# Substitutions in a minibinder against a Rothia DUF6318 protein

The target is a DUF6318 domain-containing protein from Rothia.

Target sequence: MKFGDYQTVGKFEAGTVEHPAVSTPIPRPHQTFQDYYVSNIYSAVGLWVSALNYLLLTGEVEPLKVIDPELKTARPDIVKLYEDETGWVMSQDKSPLKGELLEPHPAETLEDSKVFTWSARLNVDADALVFYADTKESRPLADVLRLQSGEVQLQIAYVEGKWRSDTAYHSIYTVS

Starting minibinder sequence: SEKKAFQKKFDDILLGIFPTEDLEEFKRLEKQLQQLPNEFPAYKEIVDIQLELVAELREELEQ

Folding the sequences together gives this model.
């Protein structure tokens, strides 16, 4: 997924063992994102992926709330690292979480339901790490996130004039 | 209705653009999007907004 509009806030610097990422670009929806066009579902998935990456690199949840206001797909374990200043993600890539749509079009679940599904494959950059500043240890981000393997069915609904993720947490992440 | 006819063409063109990695196919579809207001002049504003996004995607593909 290479779709998204961003507010550039400076030159991006990856997190290191000495500091979290600096100047991570802020994802934002485009002007007509909330209009009811099926093509905007692509934009909704793109925003969802970019907002999750923003959460991973900054701990900030506000961009994700645009598409996922209940934060169903957030990672509170990662957010807590930033809130407590006890760790952060180290990634040279601004988008360590990758998404690929496996079908050319989303499918509506029932005629006129305004609920759509789209199959995707999610991957985590193998070089991305979570750094735990209190112990000076690092773990692969892939091992922390534990994405579902294979095909994931994303669910996007149009509710009260807005596109919303209705994708379950367990559709994205394995639960232990 | 005119709205439904526009929406179908608009969505079909954009959903063809988004997944393509072939620059010539991308440009062919971009041209179709550019011409859509000739048939649907009332929708020129939404098309122009979308064309700005598509141009950014084209620049990324050209790298």
């Amino acid at each position: 997924m290479k779709f998204g509009d961003y507010q550039t806030v400076g030159k991006f610097e990856a997190g290191t063992v000495e500091h979290p990422a600096v100047s991570t670009p802020i994802p934002r929806p485009h002007q007509t994102f909330q209009d009811y066009y099926v093509s905007n579902i692509y934009s909704a998935v793109g925003l969802w992926v970019s907002a999750l990456n923003y959460l991973l690199l900054t701990g900030e949840v506000e961009p994700l709330k645009v598409i996922d206001p209940e934060l169903k797909t957030a990672r509170p374990d990662i957010v807590k690292l930033y809130e407590d200043e006890t760790g952060w993600v180290m990634s040279q890539d601004k988008s360590p979480l990758k998404g690929e749509l496996l079908e050319p079009h989303p499918a509506e679940t029932l005629e006129d339901s305004k609920v759509f599904t789209w199959s995707a494959r999610l991957n985590v950059d193998a070089d991305a790490l979570v750094f735990y500043a209190d112990t000076k240890e690092s773990r692969p981000l892939a091992d922390v996130l534990r994405l579902q393997s294979g095909e994931v069915q994303l669910q996007i609904a149009y509710v009260e004039g807005k596109w919303r993720s209705d994708t379950a947490y367990h559709s994205i992440y394995t639960v232990s | 209705s005119e709205k439904k006819a526009f929406q179908k063409k608009f969505d079909d063109i954009l959903l063809g653009i988004f997944p393509t990695e072939d620059l010539e196919e991308f440009k062919r579809l971009e041209k179709q999007l550019q011409q859509l207001p000739n048939e649907f002049p009332a929708y020129k504003e939404i098309v122009d907004i979308q064309l700005e996004l598509v141009a950014e995607l084209r620049e990324e593909l050209e790298q």

All structures and all changes in binding described here are computed rather than measured.

## 1. Phenylalanine 10 to leucine and phenylalanine 18 to histidine

Both substitutions lie in the binder's first helix, where Phe10 rests against target Tyr37 and Phe18 against target Ser39 and Tyr42. Together they are predicted to destabilize the complex greatly.

The mutant cannot be placed reliably on the target. Replacing two large nonpolar rings probably removes important packing, although their separate effects are not resolved here. The starting sequence remains the working design.

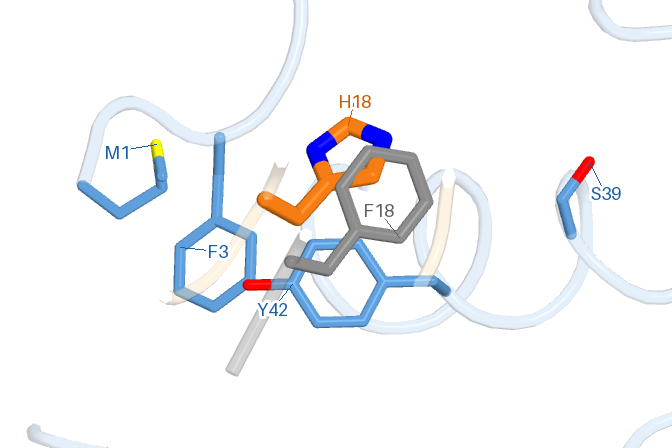
Phenylalanine 18 to histidine, with the old side chain in gray, the new one in orange, and target Met1, Phe3, Ser39 and Tyr42 in blue. These views use one predicted model apiece and draw its polar contacts as dashes; some don't hold up in repeat predictions, and the text doesn't count them.

## 2. Leucine 53 to tyrosine

Leu53, in the binder's third helix, only grazes target His30. With tyrosine here, the binder is expected to bind much more tightly.

Tyr53 lies against target Asp5 and His30, and binder Gln50 gains a hydrogen bond to target Thr32. The longer aromatic side chain probably fills space that leucine leaves open beside these loop residues. This mutant becomes the working design.

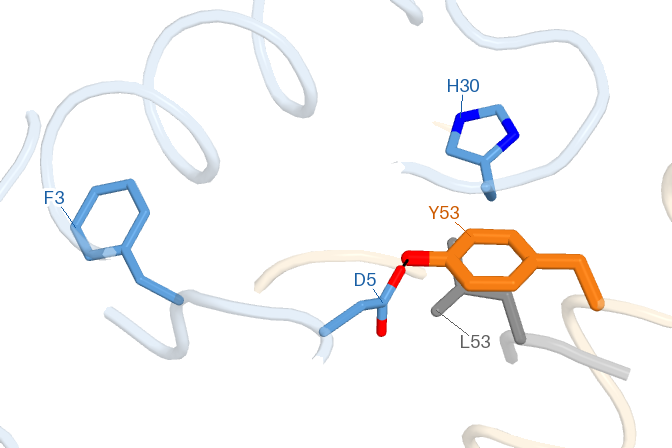
Leucine 53 to tyrosine, with target Phe3, Asp5 and His30.

## 3. Leucine 15 to asparagine

In the working design, Leu15 of the first helix contacts target Ser39 and His105. The asparagine mutant seems, by prediction, to bind far less strongly.

No dependable binding arrangement emerges. Asparagine is close to leucine in size but polar, so the loss may reflect the cost of burying an amide where a hydrocarbon fits. Leu15 is retained.

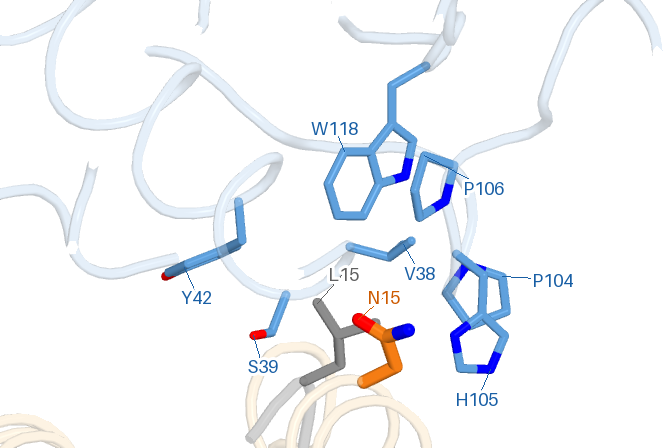
Leucine 15 to asparagine, with target residues including Ser39, His105 and Trp118.

## 4. Leucine 15 to phenylalanine

The same binder leucine, lying against target Ser39 and His105, is exchanged for an aromatic residue. The mutant loses predicted affinity.

Phe15 keeps those neighbors and also reaches target Val38, Pro106 and Trp118. Other contacts appear elsewhere, but binder Pro19 parts from target Tyr42. The bulky ring may shift how the binder sits, so that touching more of the target does not give a better fit. The substitution is not kept.

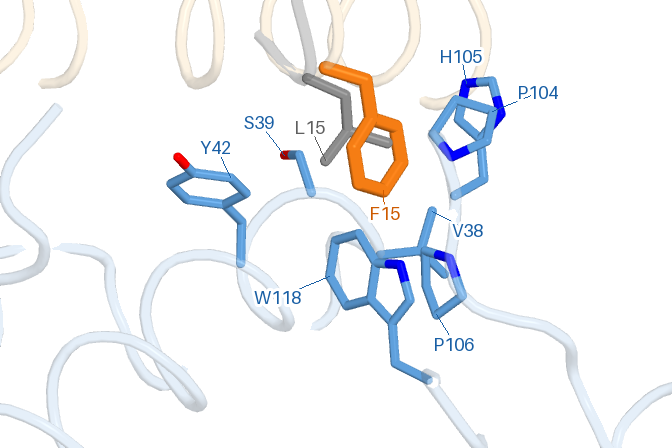
Leucine 15 to phenylalanine, with target residues including Val38, Ser39, His105, Pro106 and Trp118.

## 5. Leucine 14 to isoleucine

Leu14, in the binder's first helix, sits against target Ser39. Isoleucine, when placed in the working design, shifts computed binding unfavorably.

Ile14 still touches target Ser39, but binder Phe18 no longer does, while binder Ile49 picks up target Gln31 and Thr32. Isoleucine branches closer to the backbone than leucine, which may disturb the packing one helical turn away. Leu14 stays.

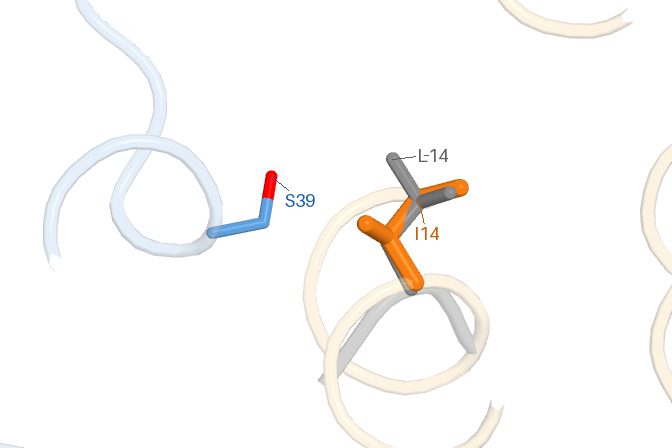
Leucine 14 to isoleucine, with target Ser39.

## 6. Glutamate 21 to arginine

Glu21 lies in a binder loop and has no lasting contact with the target. Reversing its charge is predicted to destabilize the complex.

Arg21 only brushes target Met1, and binder Ile49 gains contact with target Thr32. These contacts do not explain the loss. The working design keeps Glu21.

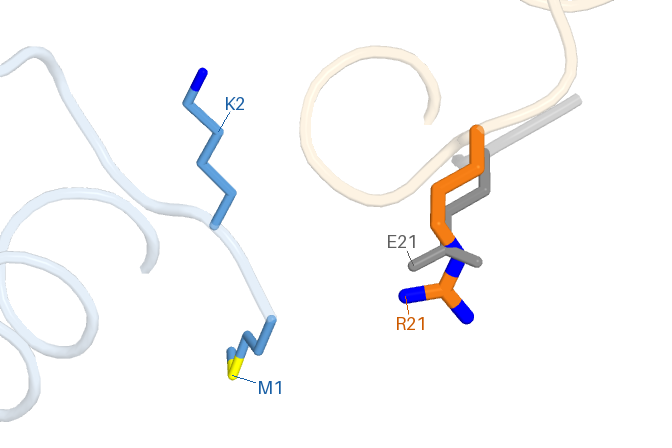
Glutamate 21 to arginine, with target Met1 and Lys2.

## 7. Glutamine 7 to tyrosine

Gln7, in the binder's first helix, lies against target Tyr37. With tyrosine in its place, the binder is expected to bind much less tightly.

The position of the mutant on the target is uncertain, so no new contacts can be assigned. One possibility is that a rigid ring cannot fit beside target Tyr37 as the flexible glutamine does. Gln7 is retained.

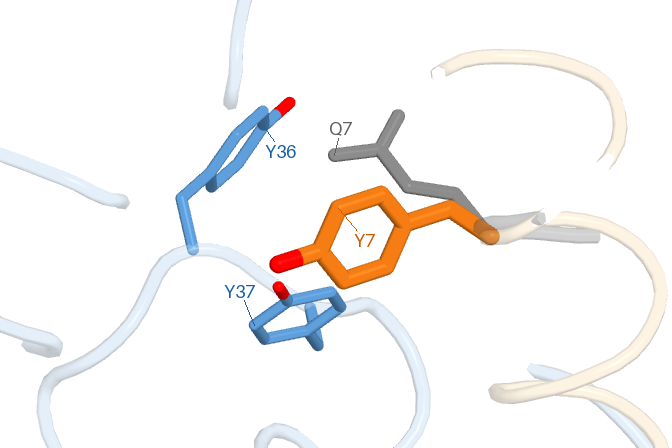
Glutamine 7 to tyrosine, with the mutant laid onto the working design's pose beside target Tyr36 and Tyr37.

## 8. Leucine 15 to isoleucine

Binder Leu15, which contacts target Ser39 and His105, is replaced by its isomer. In the prediction, this mutant appears to bind far less strongly than the working design.

The complex cannot be modelled with confidence. Because size and nonpolar character are essentially preserved, the result suggests that this site is sensitive to where the side chain branches. The working design is unchanged.

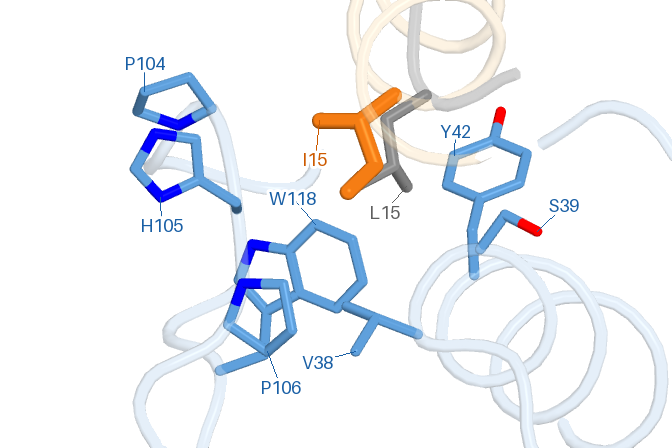
Leucine 15 to isoleucine, with target residues including Ser39, His105 and Trp118.

## 9. Proline 19 to isoleucine

Pro19, in the loop after the binder's first helix, touches target Tyr42. The isoleucine mutant is predicted to lose affinity.

Ile19 keeps that contact and adds target Pro104, while binder Ile49 meets target Gln31 and Thr32. The added contacts do not account for the result, which may instead reflect the loss of proline's restraint on the loop backbone. Pro19 stays.

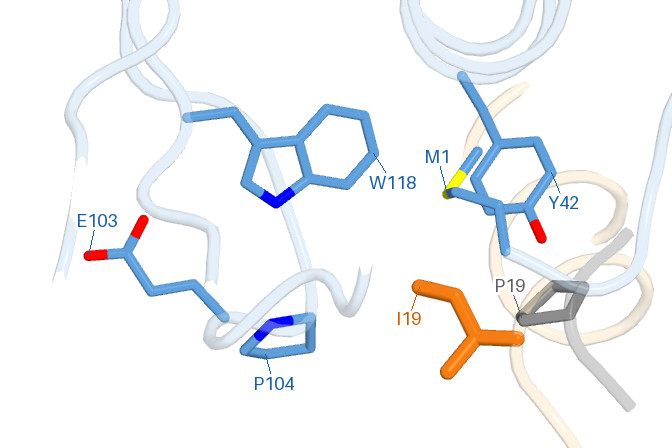
Proline 19 to isoleucine, with target residues including Tyr42 and Pro104.

## 10. Phenylalanine 18 to asparagine and glutamine 50 to asparagine

Binder Phe18 rests against target Ser39 and Tyr42, and its backbone forms a hydrogen bond with the latter. Gln50, in the binder's third helix, hydrogen-bonds to target Thr32. Placed together in the working design, the substitutions shift computed binding very unfavorably.

Asn18 still touches target Tyr42 but loses the backbone bond and the contact with target Ser39, whereas Asn50 preserves the bond to target Thr32. Loss of the aromatic ring is a plausible cause, although neither substitution is tested alone. Neither is carried forward.

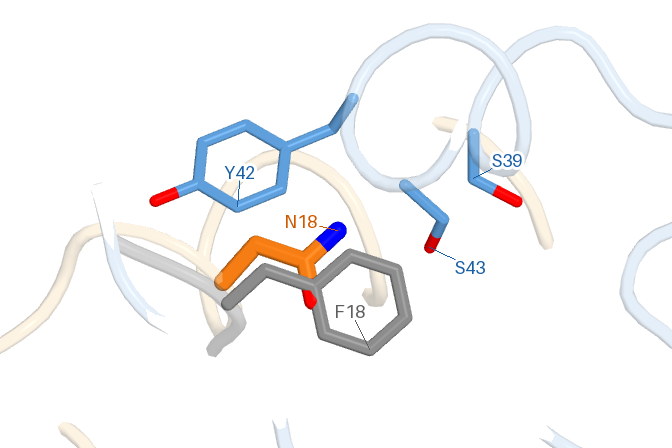
Phenylalanine 18 to asparagine, with target Ser39, Tyr42 and Ser43.

## 11. Leucine 57 to phenylalanine

Leu57, in the binder's third helix, makes only marginal contact with target Lys2. Phenylalanine here destabilizes the modelled complex.

Phe57 lies more fully against target Lys2, and binder Ile49 gains target Gln31 and Thr32. The contacts offer no clear reason for the decline, and the substitution is not kept.

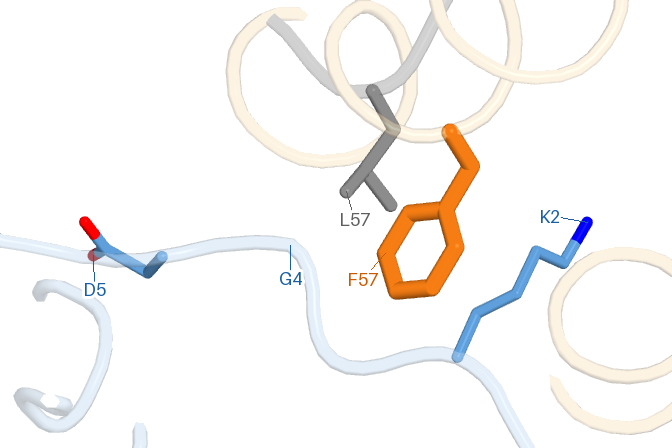
Leucine 57 to phenylalanine, with target Lys2, Gly4 and Asp5.

## 12. Phenylalanine 10 to leucine

This mutant isolates one substitution from mutant 1, at the binder ring that meets target Tyr37. With leucine at position 10, the binder is expected to bind much less tightly.

Leu10 still touches target Tyr37, but probably cannot match the broad contact between two aromatic rings. This substitution is thus enough for a large predicted loss, leaving the effect of histidine at binder position 18 unknown. Phe10 is retained.

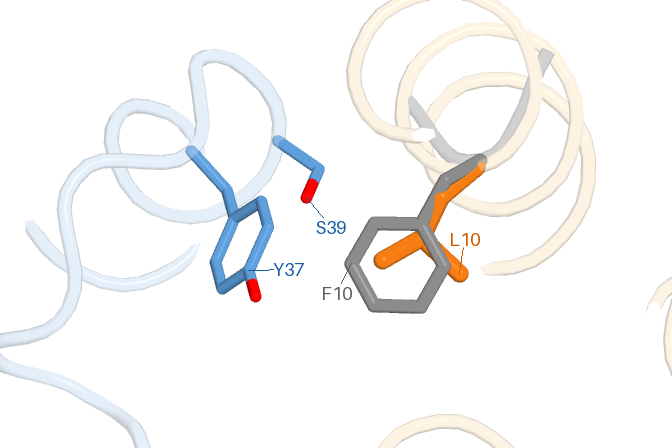
Phenylalanine 10 to leucine, with target Tyr37 and Ser39.

## 13. Phenylalanine 10 to valine

Binder Phe10, beside target Tyr37, is replaced by a smaller branched residue. The valine mutant seems, by computation, to bind far less strongly than the working design.

Val10 remains in contact with target Tyr37, but binder Ile46 loses touch with it. Together with the leucine result, this suggests that nonpolar character is insufficient here without the ring's size and flat face. Phe10 again stays.

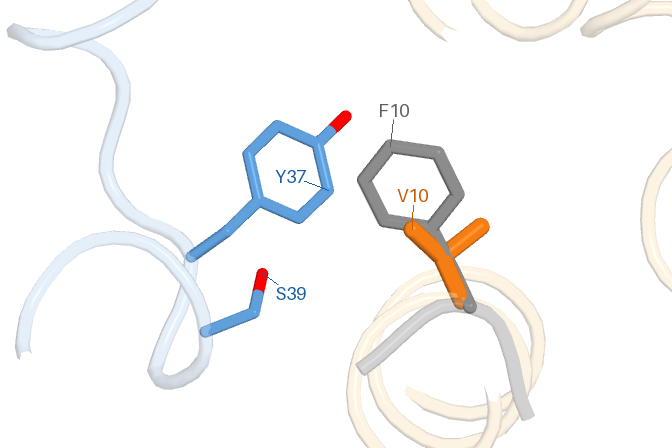
Phenylalanine 10 to valine, with target Tyr37 and Ser39.

## 14. Glycine 16 to arginine and isoleucine 46 to tyrosine

Gly16, in the binder's first helix, has no persistent target contact, while Ile46, in its third helix, touches target Thr32 and Tyr37. The double mutant gains predicted affinity.

Tyr46 keeps those contacts and also meets target Asp35, with which it forms a hydrogen bond. Binder Phe6 settles against target Tyr37, and binder Gln7 bonds to the backbone of target Tyr36. Arg16 makes no consistent contact, but may steady the helix, since glycine favors helices poorly. Either substitution could contribute, and both enter the working design.

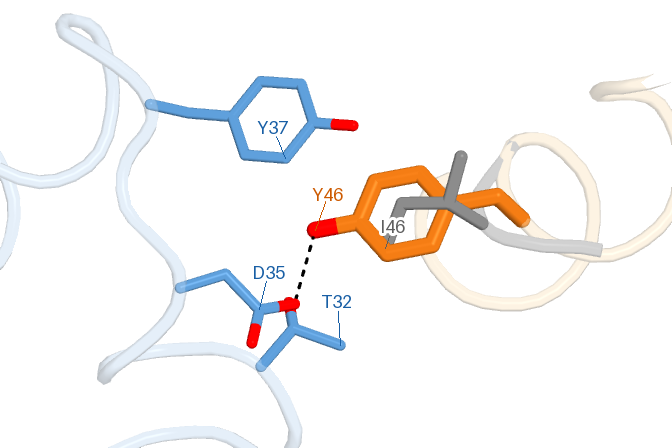
Isoleucine 46 to tyrosine, with target Thr32, Asp35 and Tyr37.

## 15. Glutamine 50 to lysine

Binder Gln50 forms a hydrogen bond with target Thr32. Lysine, when placed in the working design, shifts predicted binding favorably.

Lys50 bonds to both target Thr32 and Asn40, probably because its longer chain carries a donor within reach of each. Hydrogen bonds also appear between binder Asp12 and target His105, and between binder Tyr53 and target Asp5, although the backbone bond from binder Phe18 to target Tyr42 is lost. Binder Glu56 is no longer close to target Asp5, which may ease charge repulsion. Lys50 is carried forward.

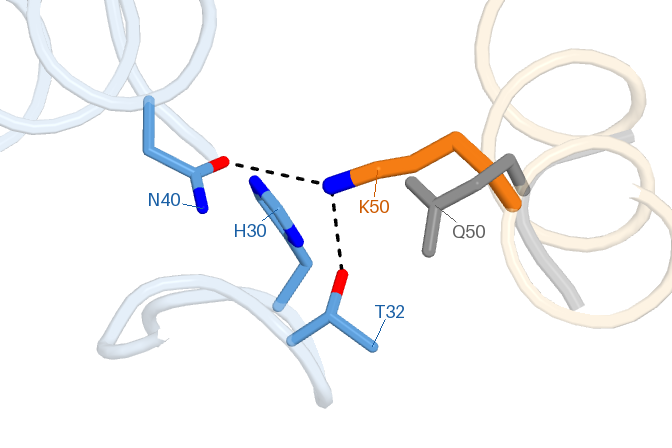
Glutamine 50 to lysine, with target His30, Thr32 and Asn40.

## 16. Leucine 15 to methionine

Binder Leu15 still lies against target Ser39 and His105 in the updated working design. Replacing it with methionine is predicted to destabilize the complex.

Met15 keeps these neighbors and reaches target Trp118. Some contacts form elsewhere, but the hydrogen bonds made by binder Asp12 and Tyr53 disappear, and binder Pro19 leaves target Tyr42. As with phenylalanine, a longer side chain may alter the seating of the binder. Leu15 is retained.

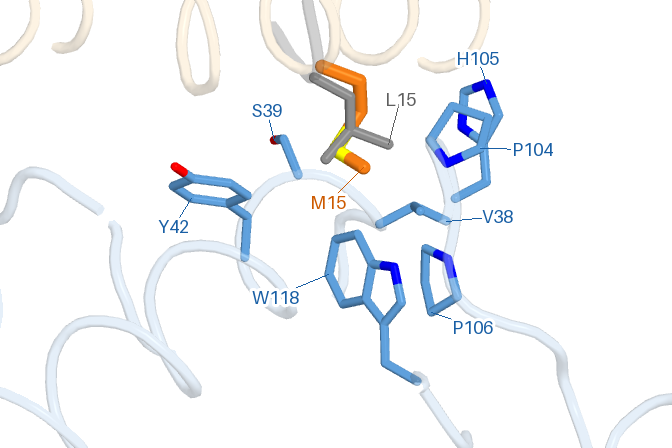
Leucine 15 to methionine, with target residues including Ser39, Tyr42, His105 and Trp118.

## The final design and the target's preferences

The best design is mutant 15, which is predicted to bind far more strongly than the start and has a confidently modelled interface. It carries glycine 16 to arginine, isoleucine 46 to tyrosine, glutamine 50 to lysine and leucine 53 to tyrosine.

Final sequence: SEKKAFQKKFDDILLRIFPTEDLEEFKRLEKQLQQLPNEFPAYKEYVDIKLEYVAELREELEQ

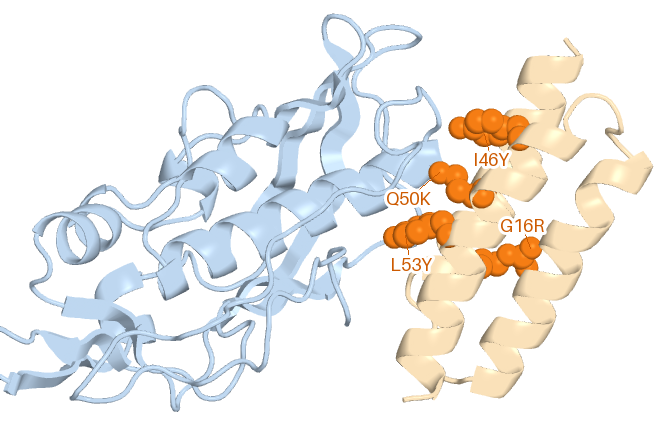
The final complex, with the target in pale blue, the binder in pale orange and the side chains that differ from the start as orange spheres.

Along the binder's first helix and the following loop, the predictions favor closely fitted packing: Gln7 and an aromatic Phe10 against target Tyr37, leucines at 14 and 15 against target Ser39, and Pro19 against target Tyr42. Binder Phe18 also appears worth keeping, although it is changed only in double mutants. Binder Asp11, which is never varied, hydrogen-bonds to the backbone of target Val38 and Ser39 and to the serine side chain.

On the third helix, the predictions favor long side chains able to form hydrogen bonds. Binder Tyr53 meets target Asp5 and His30, and binder Lys50 links target Thr32 and Asn40. Binder Tyr46, tested only alongside Arg16, reaches target Asp35. The unvaried binder Glu60 adds a salt bridge to target Lys2.

The predictions disfavor smaller aliphatic residues at binder position 10, tyrosine at 7, isoleucine at 14 or 19, arginine at 21 and phenylalanine at 57. Position 15 appears especially selective, with polar, differently branched and longer replacements all falling short of leucine. Several of these mutants touch more of the target yet lose predicted affinity, so added contact alone is a poor guide.